A tryptophan on a loop marks the binding site on this target, a cyclophilin-like domain-containing protein from Pseudomonadota. The site also includes strands bearing aromatic and acidic side chains, and a loop running from a proline to a histidine. All structures and binding outcomes described here come from computation, and none has been measured.

Target sequence: MTEIRRNRTGTAMLIACLLAGGAEAADPETKGTEMTAIEVIVGDTVLPATLDDTPAGRDFAALLPLELTLSDYHGIEKIADLPRALDTTGAPASYKPETGDITLYAPWGNLAIFYKPFSDSHGLVRLGAFDGPIDALLTGGELPVRIERAD

Starting minibinder, 74 residues: QRREIFERARAEFERLAREGGAEGRFFYRLFLSVFPPDEDGEPTIDPEALERLDEELRAAYFDEFDEIMARVLQ

Predicted starting complex, target first:
């Protein structure tokens, strides 16, 4: 009977939390100059969103238009498979999602849309975010949507 | 030894992700967020990954984690 000890004093391992909090590391460079406007269509409702000017955001835009069926998970996020992997060059190893975020979970290549905040997640890549309320996404069960560029 | 145990546990969580739908995929993400691999593929530990789970979801994760570890360590 071999027991793996769970380390309950794990705060000693979190030396990076103070250093990683710097807003300067979040670089406000030229990234925002070519963001892509998109629309997520749910029945008769149109939800505007904006994709980041990153390799993953541009590669997601290149897939559009898409028809997806979103599935709910524990009232945290809506998910759907994508038809191929996205280019995540330059993405941080993890991301802390916020309400309205449109993300990719890189290991499985699925889309994840968050409708409440969640913990910093390894392998999660932000693609963009909704520009307004997302109440139309909050219906339970399977939810057919269409995603298009807004131009 | 530690790397080998990590890889066996990761494989079990991968099985859950393939077979268990959204819950299995969520638990796979959680596992890799608690034990993120470094640049060399060695597991590290980030216990903050669990801090914002509600109590029910955290308990469900640990139930699955404990079952997996029982298989990995036998």
């Amino acid at each position: 009977m071999t027991e793996i000890r769970r380390n309950r004093t794990g705060t000693a391992m979190l030396i990076a939390c103070l250093l990683a909090g710097g807003a300067e590391a979040a670089d406000p460079e030229t990234k925002g100059t070519e963001m892509t406007a998109i629309e997520v269509i749910v029945g008769d409702t149109v939800l505007p969103a904006t994709l980041d000017d990153t390799p993953a955001g541009r590669d997601f835009a290149a897939l559009l238009p898409l028809e997806l069926t979103l599935s709910d998970y524990h009232g945290i996020e809506k998910i759907a498979d994508l038809p191929r992997a996205l280019d995540t060059t330059g993405a941080p190893a993890s991301y802390k999602p916020e309400t309205g975020d449109i993300t990719l979970y890189a290991p499985w290549g699925n889309l994840a849309i968050f409708y409440k905040p969640f913990s910093d997640s390894h392998g999660l890549v932000r693609l963009g975010a909704f520009d307004g309320p997302i109440d139309a996404l909050l219906t339970g069960g399977e939810l057919p949507v269409r995603i298009e560029r807004a131009d | 030894q530690r790397r080998e145990i990590f890889e066996r546990a990761r494989a079990e969580f991968e099985r859950l992700a393939r077979e268990g739908g959204a819950e299995g995929r969520f638990f796979y993400r959680l596992f890799l967020s608690v034990f993120p691999p470094d640049e060399d593929g060695e597991p590290t530990i980030d216990p903050e990954a669990l801090e914002r789970l509600d109590e029910e979801l955290r308990a469900a994760y640990f139930d699955e984690f404990d079952e997996i570890m029982a298989r990995v360590l036998q």

The binder's helix 2 supplies most of the starting contacts, reaching target residues that include Tyr73, Glu77, Asp81 and that tryptophan, Trp108. Each mutant is compared with the baseline, the best design so far.

## Mutant 1

What happens when a binder loop takes Pro36→Tyr?

Prediction: The mutant scores far below the baseline. Pro36 only grazes target His122, and the mutant cannot be placed reliably. That contact explains little, though proline's rigidity may shape the loop.

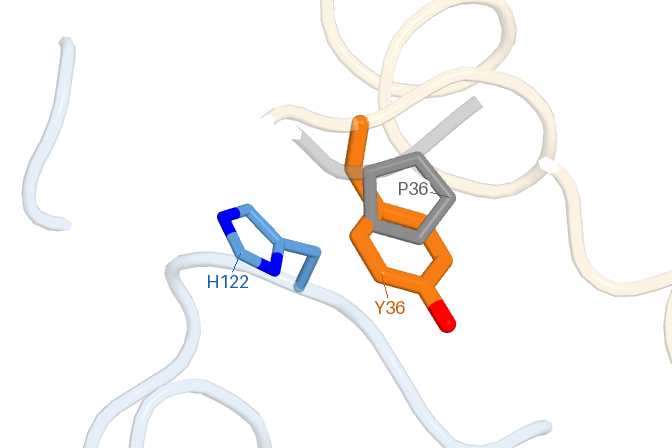
Pro36→Tyr overlaid on the earlier pose near His122, with the old side chain gray, the new orange and target residues blue. Only one of the repeated predictions is pictured each time, with dashes for its possible hydrogen bonds; a bond that most other predictions lack is treated as absent in the text.

## Mutant 2

How does a charge reversal in helix 2, Arg29→Glu, fare?

Prediction: It ranks far lower. Arg29 forms a salt bridge with target Glu77 and rests against Tyr105 and Ser121. Glutamate would bring like charges together, which may be why no dependable pose emerges.

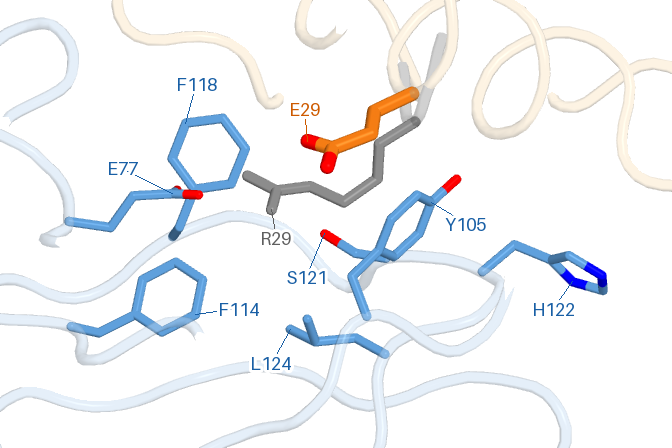
Arg29→Glu overlaid near target Glu77, Tyr105 and Ser121.

## Mutant 3

Does the loop mutation Ile45→Gln matter?

Prediction: This mutant is predicted to bind much worse. Its placement is uncertain, and contacts offer no explanation, since Ile45 makes no lasting one with the target. Its hydrophobic side chain may support the binder's own fold.

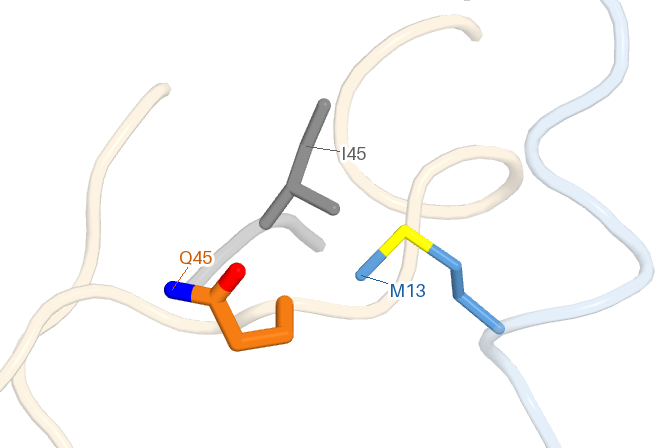
Ile45→Gln on the earlier pose, with target Met13.

## Mutant 4

What does Arg52→Tyr do in helix 3?

Prediction: It scores far above the baseline and replaces it. Arg52 holds a positive charge near the target's positive Lys96. In a shifted pose, Tyr52 hydrogen-bonds to that lysine and lies against target Pro117, Phe118 and Ser119. Tyrosine probably relieves repulsion while offering a broad ring to this loop.

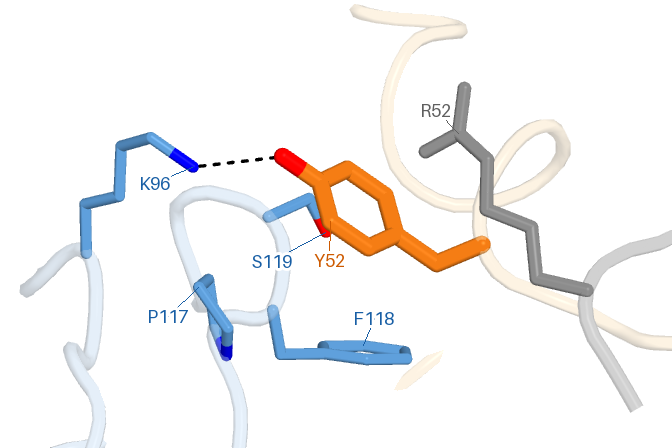
Arg52→Tyr among target Lys96, Pro117, Phe118 and Ser119.

## Mutant 5

What follows from Glu48→Asp in helix 3 with Leu53→Arg in the next loop?

Prediction: The pair is far inferior by the score. Position 48 stays marginal, but Leu53's contact with target Phe118 disappears. The pose shifts, and despite new contacts along helix 2, binder Tyr52 loses its hydrogen bond to target Lys96. Losing leucine is a plausible cause, though it is not tested alone.

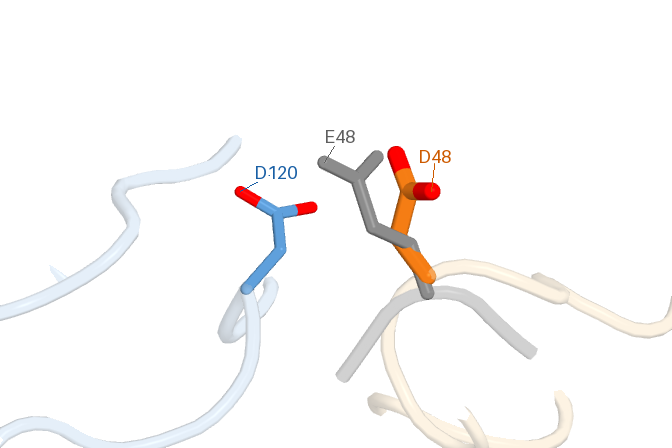
Glu48→Asp near target Asp120, with the old binder laid onto the new pose.

## Mutant 6

How does helix 2 respond to Arg25→Asp?

Prediction: The design ranks far lower, with no trustworthy pose. Arg25 makes a salt bridge with target Asp81 and leans on Trp108. Short, negative aspartate seems poorly suited to either role.

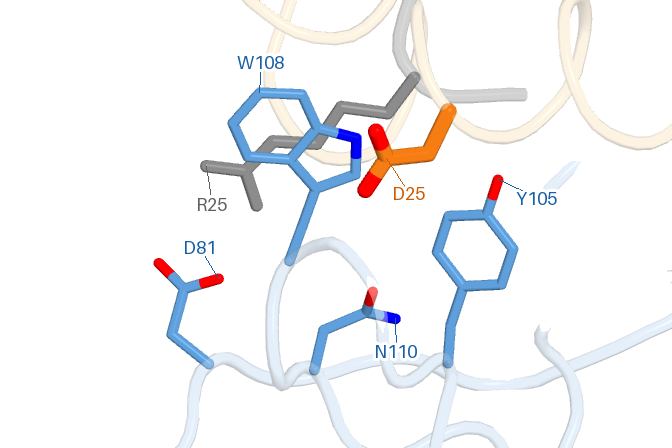
Arg25→Asp beside target Asp81 and Trp108.

## Mutant 7

What if helices 3 and 4 take Glu48→Phe and Leu57→Phe?

Prediction: Binding is predicted to be much worse. Glu48 only brushes target Ser119, while Leu57 sits against target His74. The rings may be too bulky, but the mutant's placement is unresolved and neither mutation can be singled out.

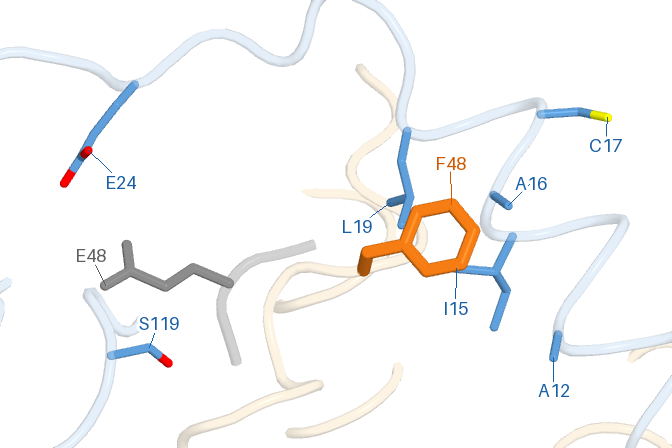
Glu48→Phe overlaid with target Ile15, Leu19 and Ser119.

## Mutant 8

Where does Tyr28→Arg, in helix 2, rank?

Prediction: It ranks much lower than the baseline. Tyr28 nestles among target Tyr105, Pro107 and Trp108, whereas the mutant finds no convincing fit. This cluster of rings probably prefers an aromatic partner to a flexible, charged one.

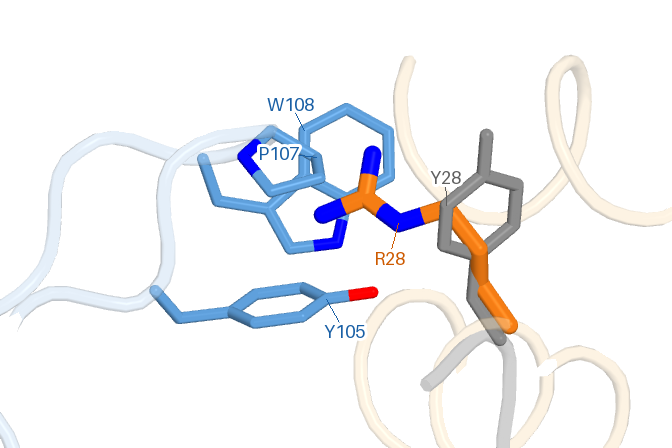
Tyr28→Arg overlaid near target Tyr105, Pro107 and Trp108.

## Mutant 9

What comes of Ser33→Asn in helix 2 with Glu56→Asp in helix 4?

Prediction: The mutant is superior by the score, and both mutations join Tyr52 in the baseline. Asn33 keeps serine's hydrogen bond to the backbone of target His122, adds bonds to Ser119 and Ser121, and fits against the latter. Position 56 has no persistent target contact before or after. The longer reach of asparagine's amide is a plausible explanation, but the two effects are not separated.

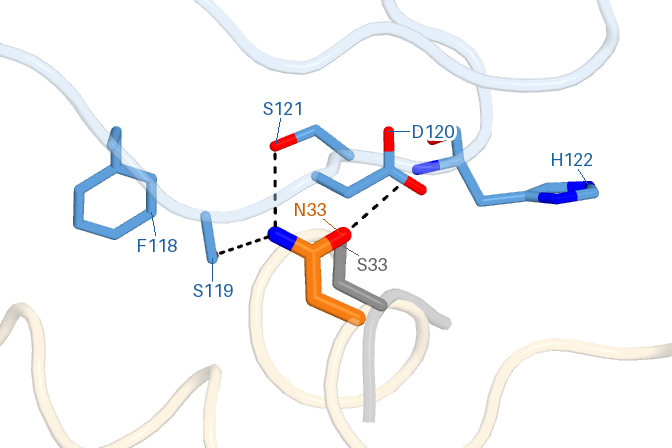
Ser33→Asn with target Ser119, Ser121 and His122.

## Mutant 10

How do the acidic mutations Arg25→Asp and Tyr52→Glu perform together?

Prediction: They score far below the new baseline, and the complex cannot be modelled with confidence. They remove both the arginine that pairs with target Asp81 and the tyrosine that bonds to target Lys96, probably weakening separate parts of the interface.

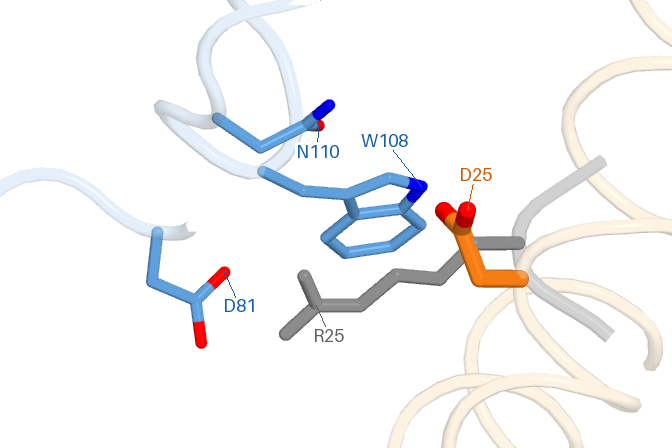
Arg25→Asp from the double mutant, overlaid near target Asp81, Trp108 and Asn110.

## Mutant 11

And Arg25→Asp alone on this baseline?

Prediction: It is again far inferior by the score. Even with binder Tyr52 and Asn33 present, no reliable pose appears, suggesting that they cannot make up for arginine's contacts with target Asp81 and Trp108.

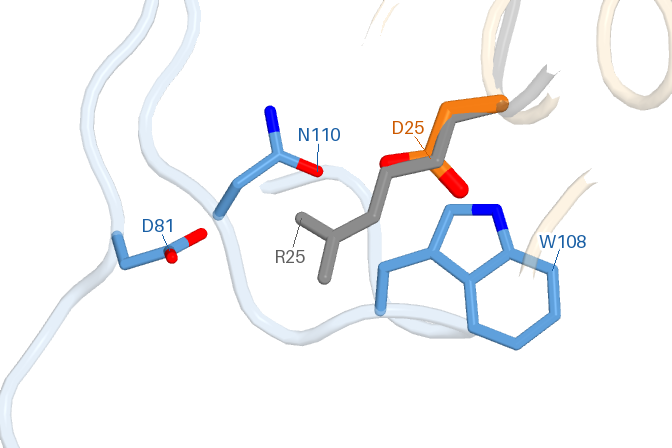
Arg25→Asp on the earlier pose, with target Asp81, Trp108 and Asn110.

## Mutant 12

What is the effect of Glu23→Val with Phe26→Tyr, both in helix 2?

Prediction: The mutant ranks far lower, and its docking is uncertain. Glu23 only skims target Tyr73, but Phe26 fits against target Tyr73, Ile76 and Phe118. An added hydroxyl may be unwelcome in that hydrophobic patch, or valine may destabilize the helix.

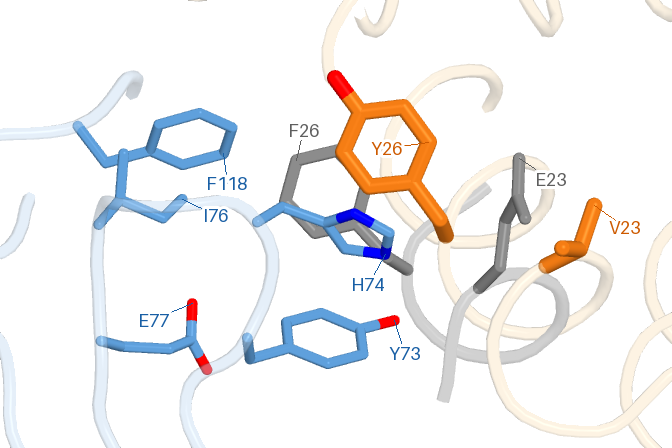
Phe26→Tyr and Glu23→Val near target Tyr73, Ile76 and Phe118.

## Mutant 13

Does Ala49→Met in helix 3 make a difference?

Prediction: It is predicted to bind far worse. Ala49 makes only glancing contact with target Ser119, and the mutant has no well-defined binding mode. Space may be limited here, although the contacts do not establish that.

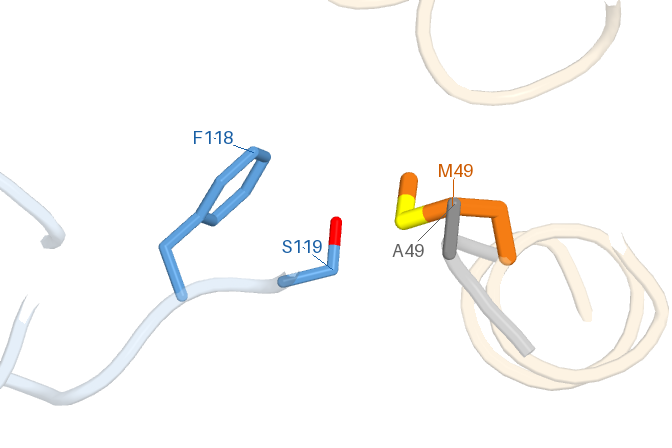
Ala49→Met beside target Phe118 and Ser119.

## Mutant 14

What about Arg25→Glu combined with Ala49→Gln?

Prediction: The combination scores far below the baseline and yields no credible pose. Glutamate is longer than aspartate but would still face target Asp81 with a like charge. Glutamine enlarges binder position 49, as methionine does, so either mutation could be responsible.

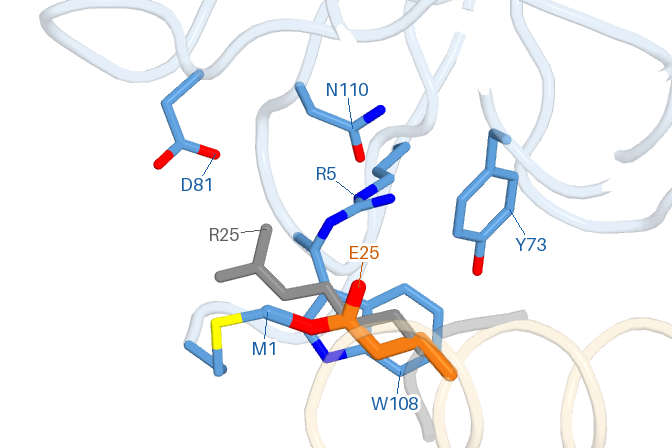
Arg25→Glu with target Asp81, Trp108 and Asn110.

## Mutant 15

What if Tyr52→Arg and Asp56→Glu restore those starting residues?

Prediction: The design ranks much lower. Arg52 retains only a faint contact with target Ser119, and position 56 still has no stable partner. Binder Asn33 loses its bond to target Ser119, and binder Leu57 leaves target His74. New contacts with target Trp108 and Ile79 apparently do not compensate.

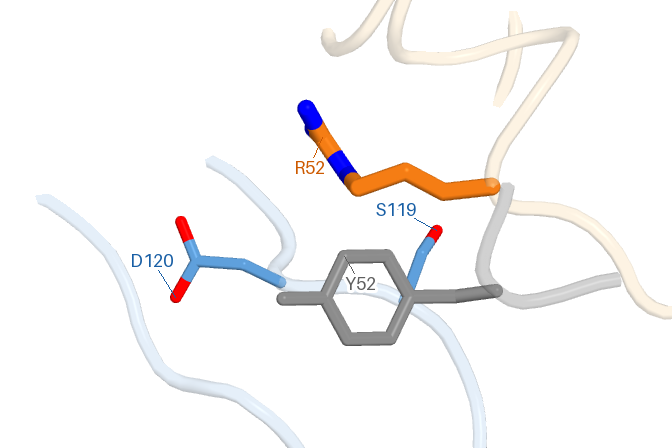
Tyr52→Arg near target Ser119 and Asp120, with the old binder superposed.

## Mutant 16

How does helix 2 fare with Glu23→Asp and Arg25→Asp?

Prediction: By the score, this mutant is greatly inferior. In a shifted pose, Asp23 grazes target His74, while Asp25 hydrogen-bonds to target Tyr73 and still meets Trp108. The salt bridge to target Asp81 is gone, however, and binder Ala17, Ala22 and Tyr28 lose contacts. This fits a need for positive charge at position 25.

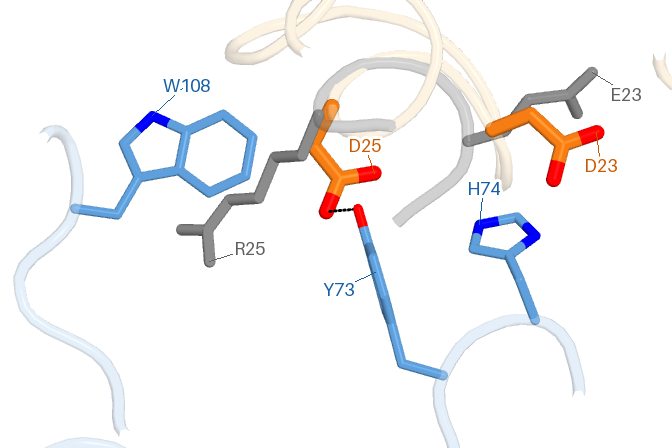
Arg25→Asp and Glu23→Asp in the new pose, with target Tyr73, His74 and Trp108.

## Mutant 17

What do the smaller side chains of Phe26→Leu and Tyr52→Ser bring?

Prediction: The mutant is expected to bind much worse. Leu26 contacts target Tyr73 and His74, with a backbone hydrogen bond to the former, but misses Ile76 and Phe118. Of tyrosine's partners, Ser52 keeps only target Phe118. The loss of either ring may contribute.

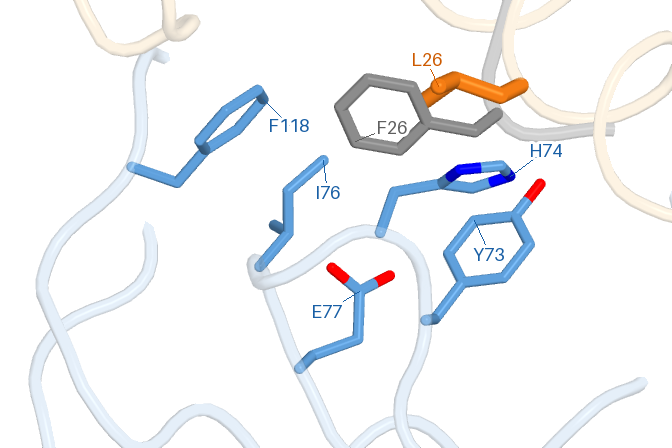
Phe26→Leu among target Tyr73, His74, Ile76 and Phe118.

## Mutant 18

How does Tyr52→Glu do by itself?

Prediction: It scores below the baseline. Glutamate might seem a natural partner for target Lys96, yet no salt bridge forms. The pose shifts, Glu52 contacts only target Phe118, and binder Asn33 loses its bond to target Ser119, though binder Glu14 and Ala49 gain contacts. Tyrosine therefore seems to offer more than the removal of a positive charge.

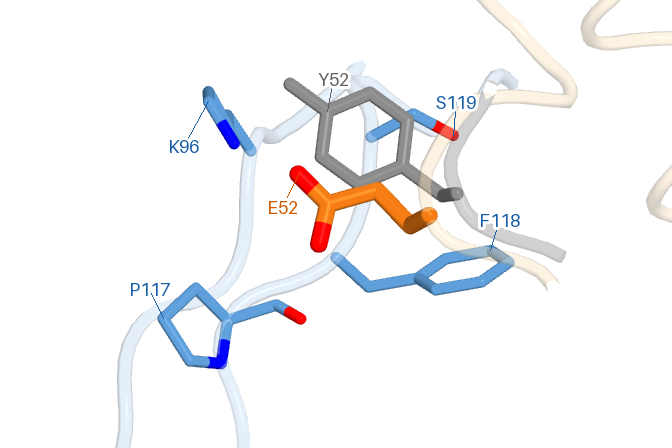
Tyr52→Glu in the new pose, with target Lys96, Pro117, Phe118 and Ser119.

## What the predictions favor

The best design is mutant 9, carrying Ser33→Asn, Arg52→Tyr and Glu56→Asp. It ranks far higher than the start, and its interface is predicted with confidence.

Final sequence: QRREIFERARAEFERLAREGGAEGRFFYRLFLNVFPPDEDGEPTIDPEALEYLDEDLRAAYFDEFDEIMARVLQ

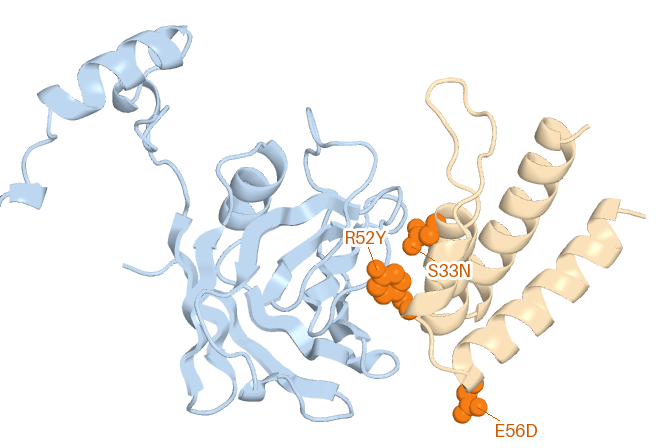
The final complex, with the target pale blue, the binder pale orange and the side chains changed from the start as orange spheres.

The predictions favor a binder whose helix 2 pairs positive charges with aromatic rings. Arg25 and Arg29 meet the target's Asp81 and Glu77, respectively. Binder Phe26 covers target Tyr73, Ile76 and Phe118, while binder Tyr28 joins the rings around target Trp108.

Along the target loop from Pro117 to His122, neutral hydrogen-bonding side chains are favored. Binder Tyr52 is the clearest case, covering the loop while reaching target Lys96. Binder Asn33 also suits it, although its gain comes together with Asp56. Binder Leu53 and Leu57 add hydrophobic contacts and are changed only in paired mutations.

The changes to avoid, by these predictions, are acids at binder positions 25 and 29, charged replacements for Tyr28 or Tyr52, and added bulk at Ala49. Binder Pro36 and Ile45 are also best kept, even though they make little or no contact with the target.